# Side-chain changes in a nanobody against a Bacteroidales acyl carrier protein

A tryptophan, set among acidic residues on a helix, marks this site on the target, an acyl carrier protein from Bacteroidales. All structures and binding effects described here come from computation, not measurement.

Target sequence: MEFDEIKAIAFMRANSGIDTTAYDDDQLLNIIDIIWDFYEENGLLDIDADEEMDDEEDILDDLVAYATRMLKKDKQAKVDSLHIKPLIEAEIAYEQTLEPS

Starting nanobody (VHH): QVQLQESGGGSVQAGGSLRLSCVASGSIGYIHRMDWYRQAPGKQRELVAGITRSGITKYGDFVKGRFTISRDNAKNTVYLQMDSLKPEDTAVYYCAALELIYGRSLYEYWGHGTQVTVSS

The predicted pose of the binder on its target:
Amino acid sequence: MEFDEIKAIAFMRANSGIDTTAYDDDQLLNIIDIIWDFYEENGLLDIDADEEMDDEEDILDDLVAYATRMLKKDKQAKVDSLHIKPLIEAEIAYEQTLEPS
Amino acid sequence: QVQLQESGGGSVQAGGSLRLSCVASGSIGYIHRMDWYRQAPGKQRELVAGITRSGITKYGDFVKGRFTISRDNAKNTVYLQMDSLKPEDTAVYYCAALELIYGRSLYEYWGHGTQVTVSS
């Protein structure tokens, strides 16, 4: 299954556990963009069959910290800091639905 | 499939400027990064510049501030503004796009290239 940002946004709205009606699709897409920038910066792209992520929780904390910094730099982002982690978790959960069984 | 079409190449005198464009079309998913590469005859293809969807940029060392990459996500277009051109910049310039699939893997698509010729 290929990554589809429209489906990713819909999944984040349905599965983050927060009320996302305050956020337009561009705000959620910005979070997606930040996640994939983090993956590139940390050498996590193109690591497929050999990826040994010791702990999703360890990467998640660093990713949330990174996203918090990037979203604070963007005055237009206007994302509640308490929503950043659940939105990221929902995006990661979408990624997991794309893996072959 | 993603199709890439470069434009804006041509001939200029040393010290001149050119602006390249590359438009992505077709069945476009999420394109994480768009890059410009170049290849002169008898040389290996080398990275000129790259830009992520969020606007993070990188440049080849030879650029030294002379080129600027930019991206319009709504138009699926990447640009390369090339200033202070030198004869050494003569090459075919290729657009590349890195599209996400699954498992954090990327597909790399290539354009056909556009010729840039810089006369002394």

Numbering is sequential along each chain, not by an antibody scheme. The tryptophan, target W36, initially meets binder Y30 and H32 in CDR1 and L100 and R104 in CDR3. Every change is made to the best binder so far, called the parent sequence.

## 1. H32Q, Y102H, R104S

This variant looks like a far worse binder than the parent sequence in the prediction. The original side chains bond to target E40 (H32), lie against target L98 and P100 (Y102), and pair with target E95 (R104). The variant cannot be placed reliably, so its contacts are unknown.

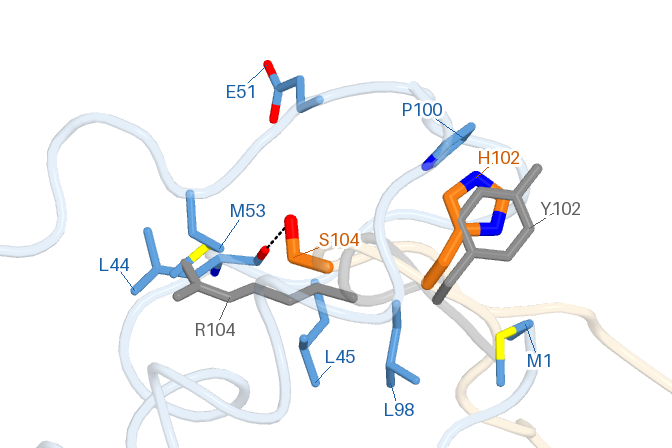
R104S and Y102H near target L44, M53, L98 and P100, with old side chains gray, new ones orange and target residues blue. In every panel, a dashed line is a polar contact in that particular model; the description keeps to bonds found in a majority of the models.

## 2. L100F, Y102F, L106M

After these CDR3 changes, the modelled interface is far less stable. The replaced residues cover target F3, W36, L45, L98 and P100. No dependable pose emerges to explain the loss, but hydrophobic character alone seems insufficient.

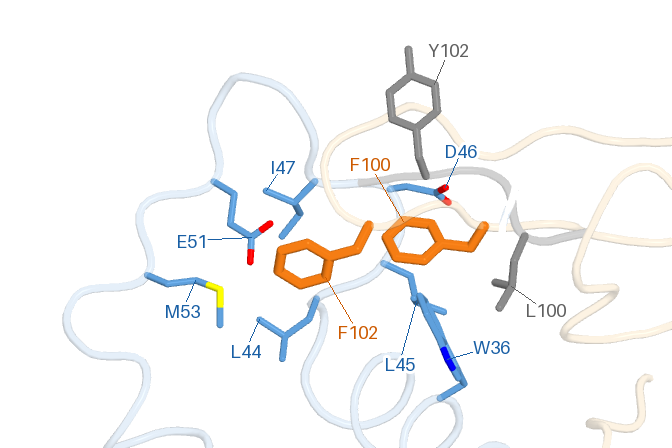
Y102F and L100F, overlaid on the parent pose, with target W36, L45 and I47.

## 3. T52K, L100N, Y102H

With these changes, predicted binding is enhanced, and all three are carried forward. In CDR2, K52 exchanges a hydrogen bond to target D37 for a salt bridge with E40. N100 still lies against target F3 and W36, and backbone bonds to F3 now come from binder N100 and Y30 instead of I101. H102 retains the tyrosine's partners, adds target E99 and hydrogen-bonds to the backbone of target M1. Binder G29 also gains a backbone bond to target E5. A better hold on the target's N-terminus may explain the gain, though no change is isolated.

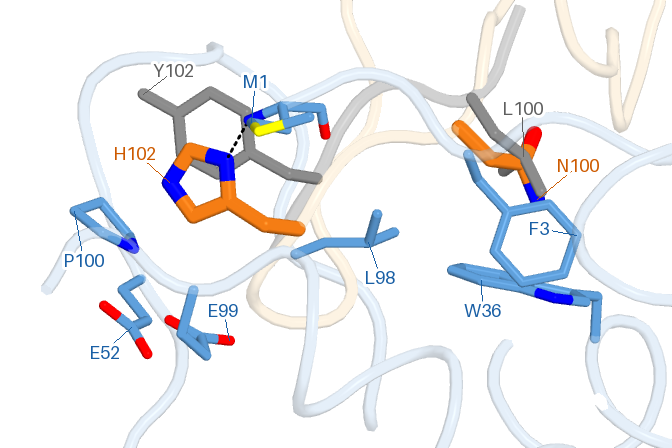
Y102H and L100N with target M1, F3, W36 and P100.

## 4. I101G, L106A, Y107N

This CDR3 combination is computed to be strongly unfavorable for binding. G101 gives up packing against target E2, A106 makes backbone bonds but no longer covers target L45 and I47, and N107 only grazes target E2. The smaller side chains probably bury too little nonpolar surface.

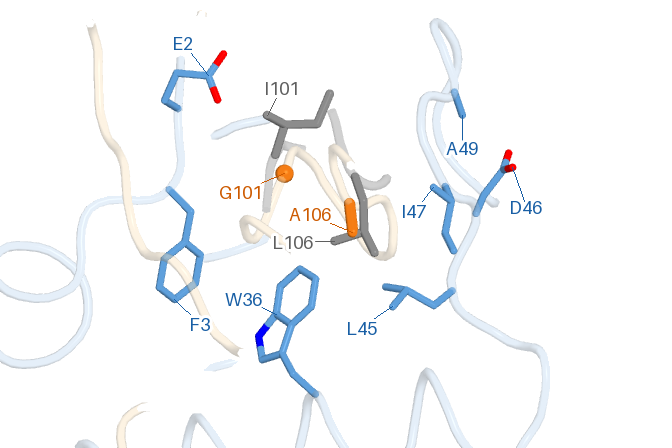
L106A and I101G with target E2, L45, D46 and I47.

## 5. R33L, S54T, I56Y

This variant is expected to bind far less tightly than the parent sequence. In the parent, R33 in CDR1 forms a salt bridge with target E40, while in CDR2, S54 hydrogen-bonds to target D37 and I56 brushes it. Leucine cannot supply that charge pair, a possible cause, although the new pose is uncertain.

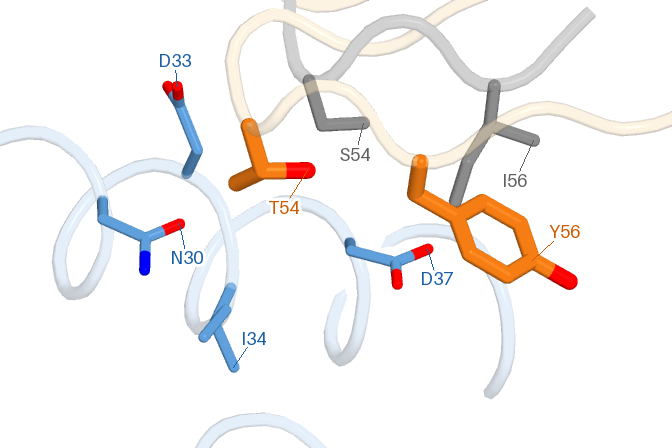
S54T and I56Y with target N30, D33, I34 and D37.

## 6. H32A, E99T, R104H

The prediction makes this variant look like a much poorer binder, with no reliable pose. Alanine cannot reproduce H32's hydrogen bond to target E40, and histidine is ill suited to R104's salt bridge with target E95. Any relief of repulsion between binder E99 and target E2 apparently fails to compensate.

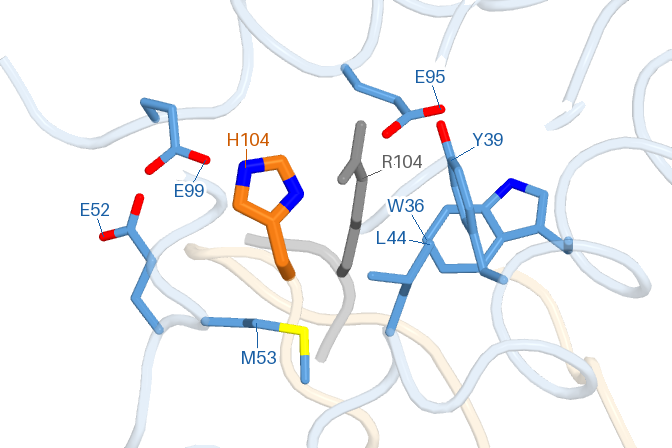
R104H, overlaid on the parent pose, with target W36, Y39 and E95.

## 7. S105T

The interface after S105T is predicted to be less stable. This CDR3 serine lightly touches target D46 and E51, and threonine similarly skims D46, I47 and A49. Such marginal contacts do not explain the decline.

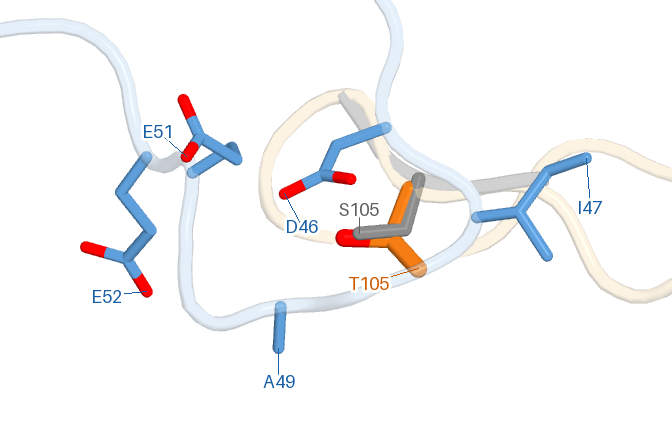
S105T with target D46, I47, A49 and E51.

## 8. H32Y, K52T, R53H

In the presence of these changes, computed binding improves, and the variant becomes the parent sequence. Y32 keeps the histidine's contacts with target W36 and E40, reaches L45 and adds a hydrogen bond to D37. A larger ring with a hydroxyl plausibly suits this mix of nonpolar and acidic surface.

In CDR2, the restored T52 loses the salt bridge to target E40. H53 trades bridges to target E5 and D33 for a hydrogen bond to D33, while binder S54 and I56 gain packing on the same helix. Fit may matter more than charge here, but the three changes share the credit.

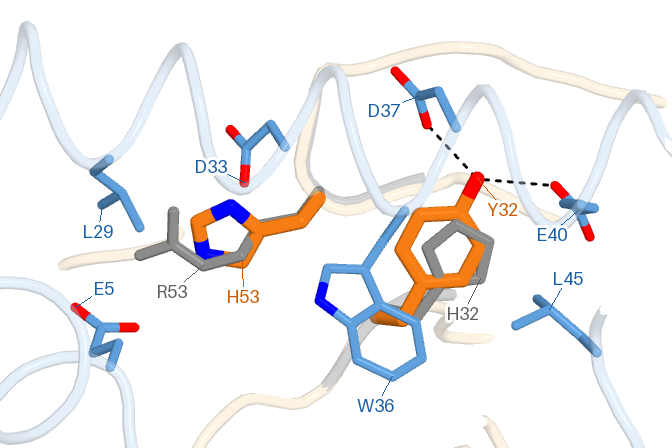
H32Y and R53H with target D33, W36, D37, E40 and L45.

## 9. N100A

N100A is predicted to be favorable for binding and is retained. Like asparagine, alanine rests against target F3 and W36 and makes the backbone bond to F3. Elsewhere, binder L106 gains contact with target W36, while binder R104 loses it along with a salt bridge to target E56. Removing a polar amide from beside two aromatic rings may lower the cost of burial.

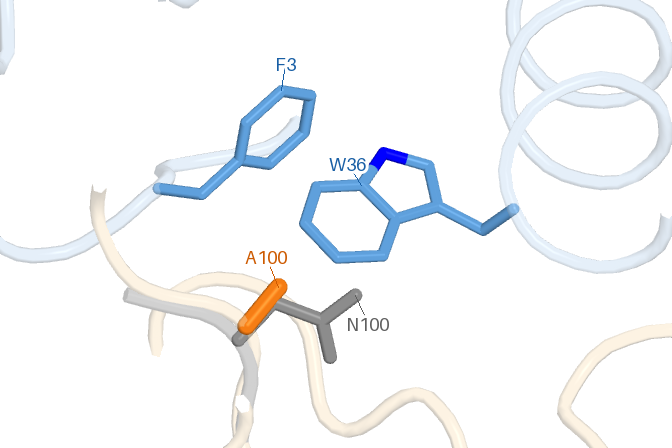
N100A with target F3 and W36.

## 10. Y32R, E99G, R104Y

This variant is modelled to bind much more weakly than the parent sequence. It removes the Y32 ring that spans target W36 and L45, the binder acid near target E2, and the arginine paired with target E95. Without a trustworthy pose, the cause remains open.

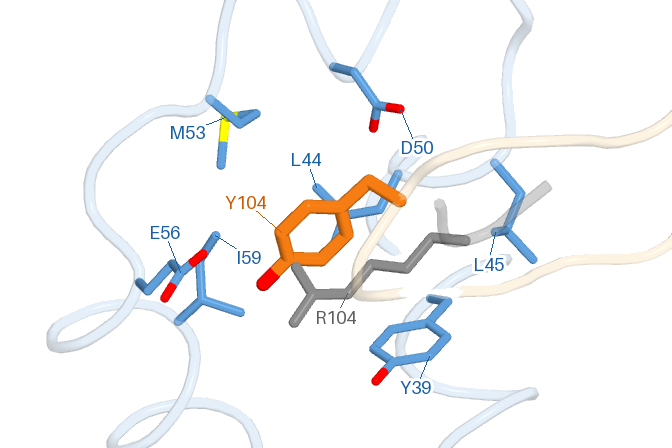
R104Y with target Y39, L44, M53 and I59.

## 11. R33G, E99Q, L106R

In the model, this variant looks like a far worse binder and has no well-defined placement. Glycine cannot replace R33's salt bridge to target E40, and L106R introduces charge where leucine meets target W36 and L45. Either could outweigh neutralizing binder E99.

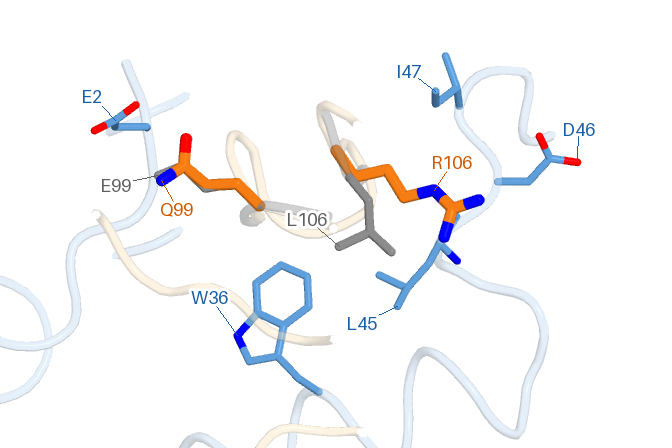
L106R and E99Q with target E2, W36 and L45.

## 12. T52N, R104H, L106M

The computed interface after these changes is far less stable. N52 gains hydrogen bonds to target D37 and E40, but H104 loses target E95 and I59, and M106 loses the backbone bond to target D48. CDR1 contacts with target E5 also disappear. The losses seem to exceed the CDR2 gain.

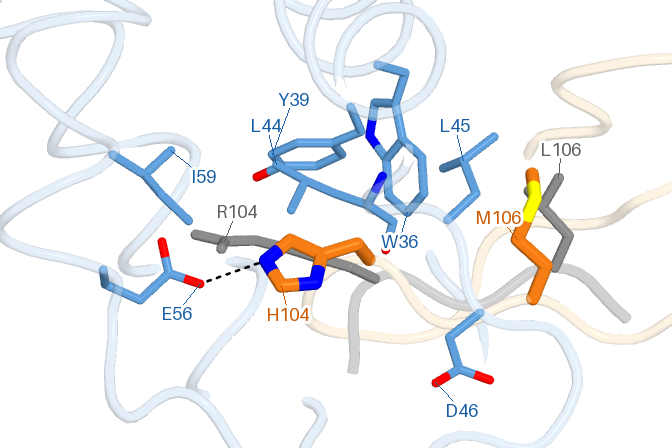
R104H and L106M with target W36, Y39, L45 and D46.

## 13. I28S, R104P, Y107E

With these changes, predicted binding is diminished. Position 28 in CDR1 stays at the fringe of target D4. P104 keeps the backbone bond to target D46 but cannot pair with E95, and E107 brings a negative charge close to target D48. Both electrostatic effects plausibly contribute.

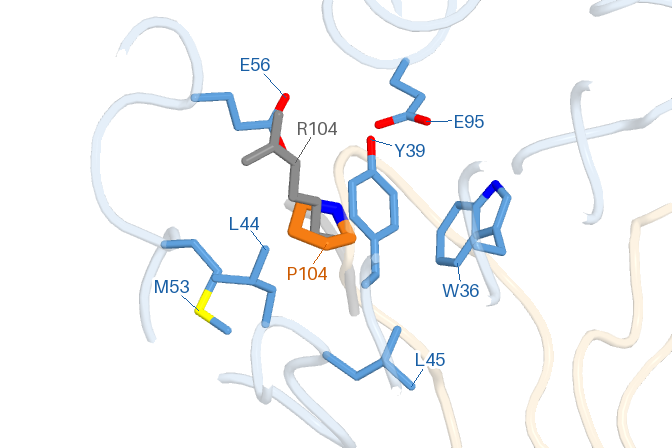
R104P with target Y39, M53 and E95.

## 14. Y30S, Y32K, R104M

This combination is expected to be highly unfavorable for binding. It strips out both CDR1 rings that flank target W36 and hydrogen-bond to D33, D37 and E40, together with the charge that meets target E95. No reliable pose shows what the replacements do.

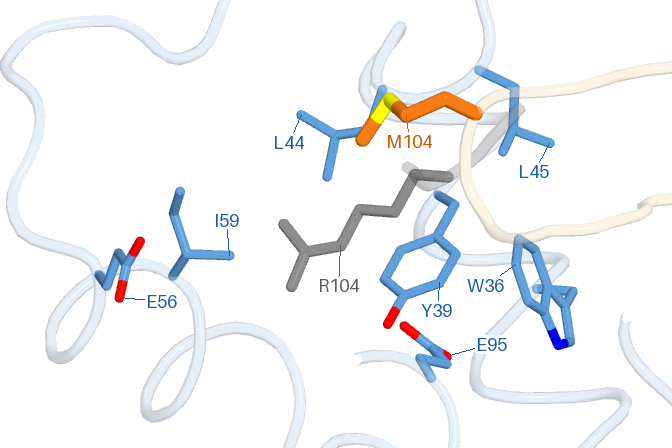
R104M with target Y39, I59 and E95.

## 15. H102R, G103M, R104L

This CDR3 variant is predicted to bind far less tightly than the parent sequence. R102 makes only glancing contacts where histidine bonds to target M1. M103 adds packing against target E95 and Q96, which glycine lacks, but L104 forfeits the E95 salt bridge. The new packing seems a poor substitute for those polar bonds.

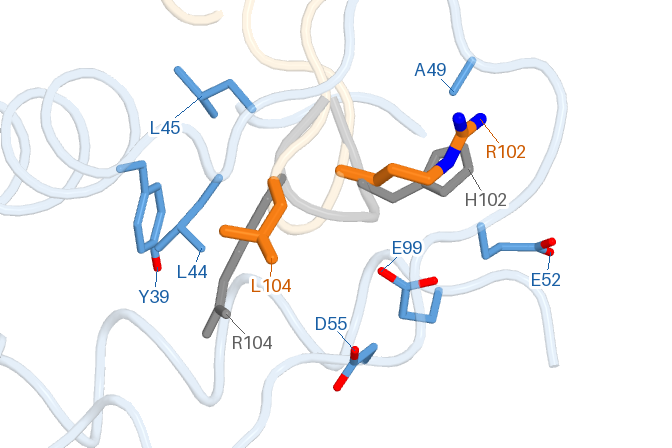
R104L and H102R with target Y39, L44, A49 and E99.

## 16. G29L, R104K, L106A

This variant looks like a worse binder than the parent sequence by computation. L29 in CDR1 swaps a backbone bond to target E5 for packing along E2, F3 and D4. A106 loses target W36 and L45, and binder H102 loses its bonds to target M1. K104 stays positive yet misses target E95, suggesting that arginine's reach or shape matters.

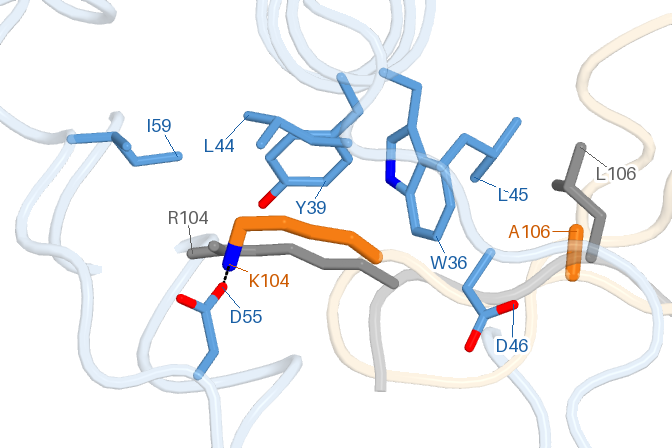
R104K and L106A with target W36, Y39, L45 and D46.

## The resulting design and what the target favors

Variant 9 is the best overall and is predicted to bind far better than the starting nanobody. It carries H32Y, R53H, L100A and Y102H.

Final sequence: QVQLQESGGGSVQAGGSLRLSCVASGSIGYIYRMDWYRQAPGKQRELVAGITHSGITKYGDFVKGRFTISRDNAKNTVYLQMDSLKPEDTAVYYCAALEAIHGRSLYEYWGHGTQVTVSS

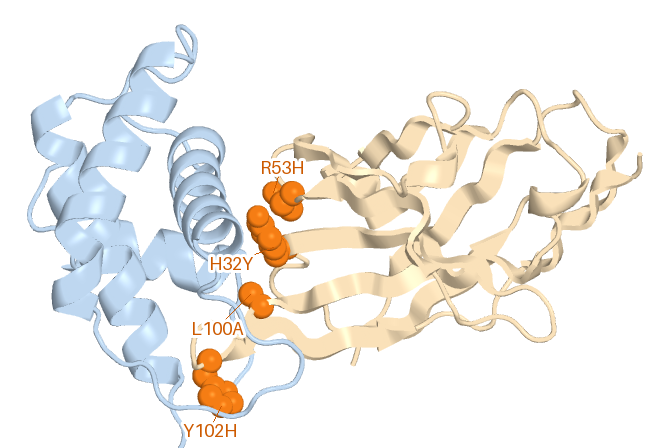
The final complex, with the target pale blue, the binder pale orange and side chains that differ from the start as orange spheres.

Along the target helix bearing D33, W36, D37 and E40, the predictions favor rings that both pack and hydrogen-bond: binder Y30, Y32 and H53, supported by a positive R33 and a small, polar S54. In CDR3, they favor alanine at 100 against target F3 and W36, histidine at 102 between the target's termini, arginine at 104 for target E95, and leucine at 106 over target W36 and L45. Backbone bonds to the target's N-terminus and to its D46 and D48 complete the interface.

The predictions disfavor threonine at 105, shrinking or charging L106, removing R33, and adding an acid near target D48. Every variant that replaces R104 fares worse, though always alongside other changes. Only S105T and N100A are tested singly, so the other preferences remain inferences.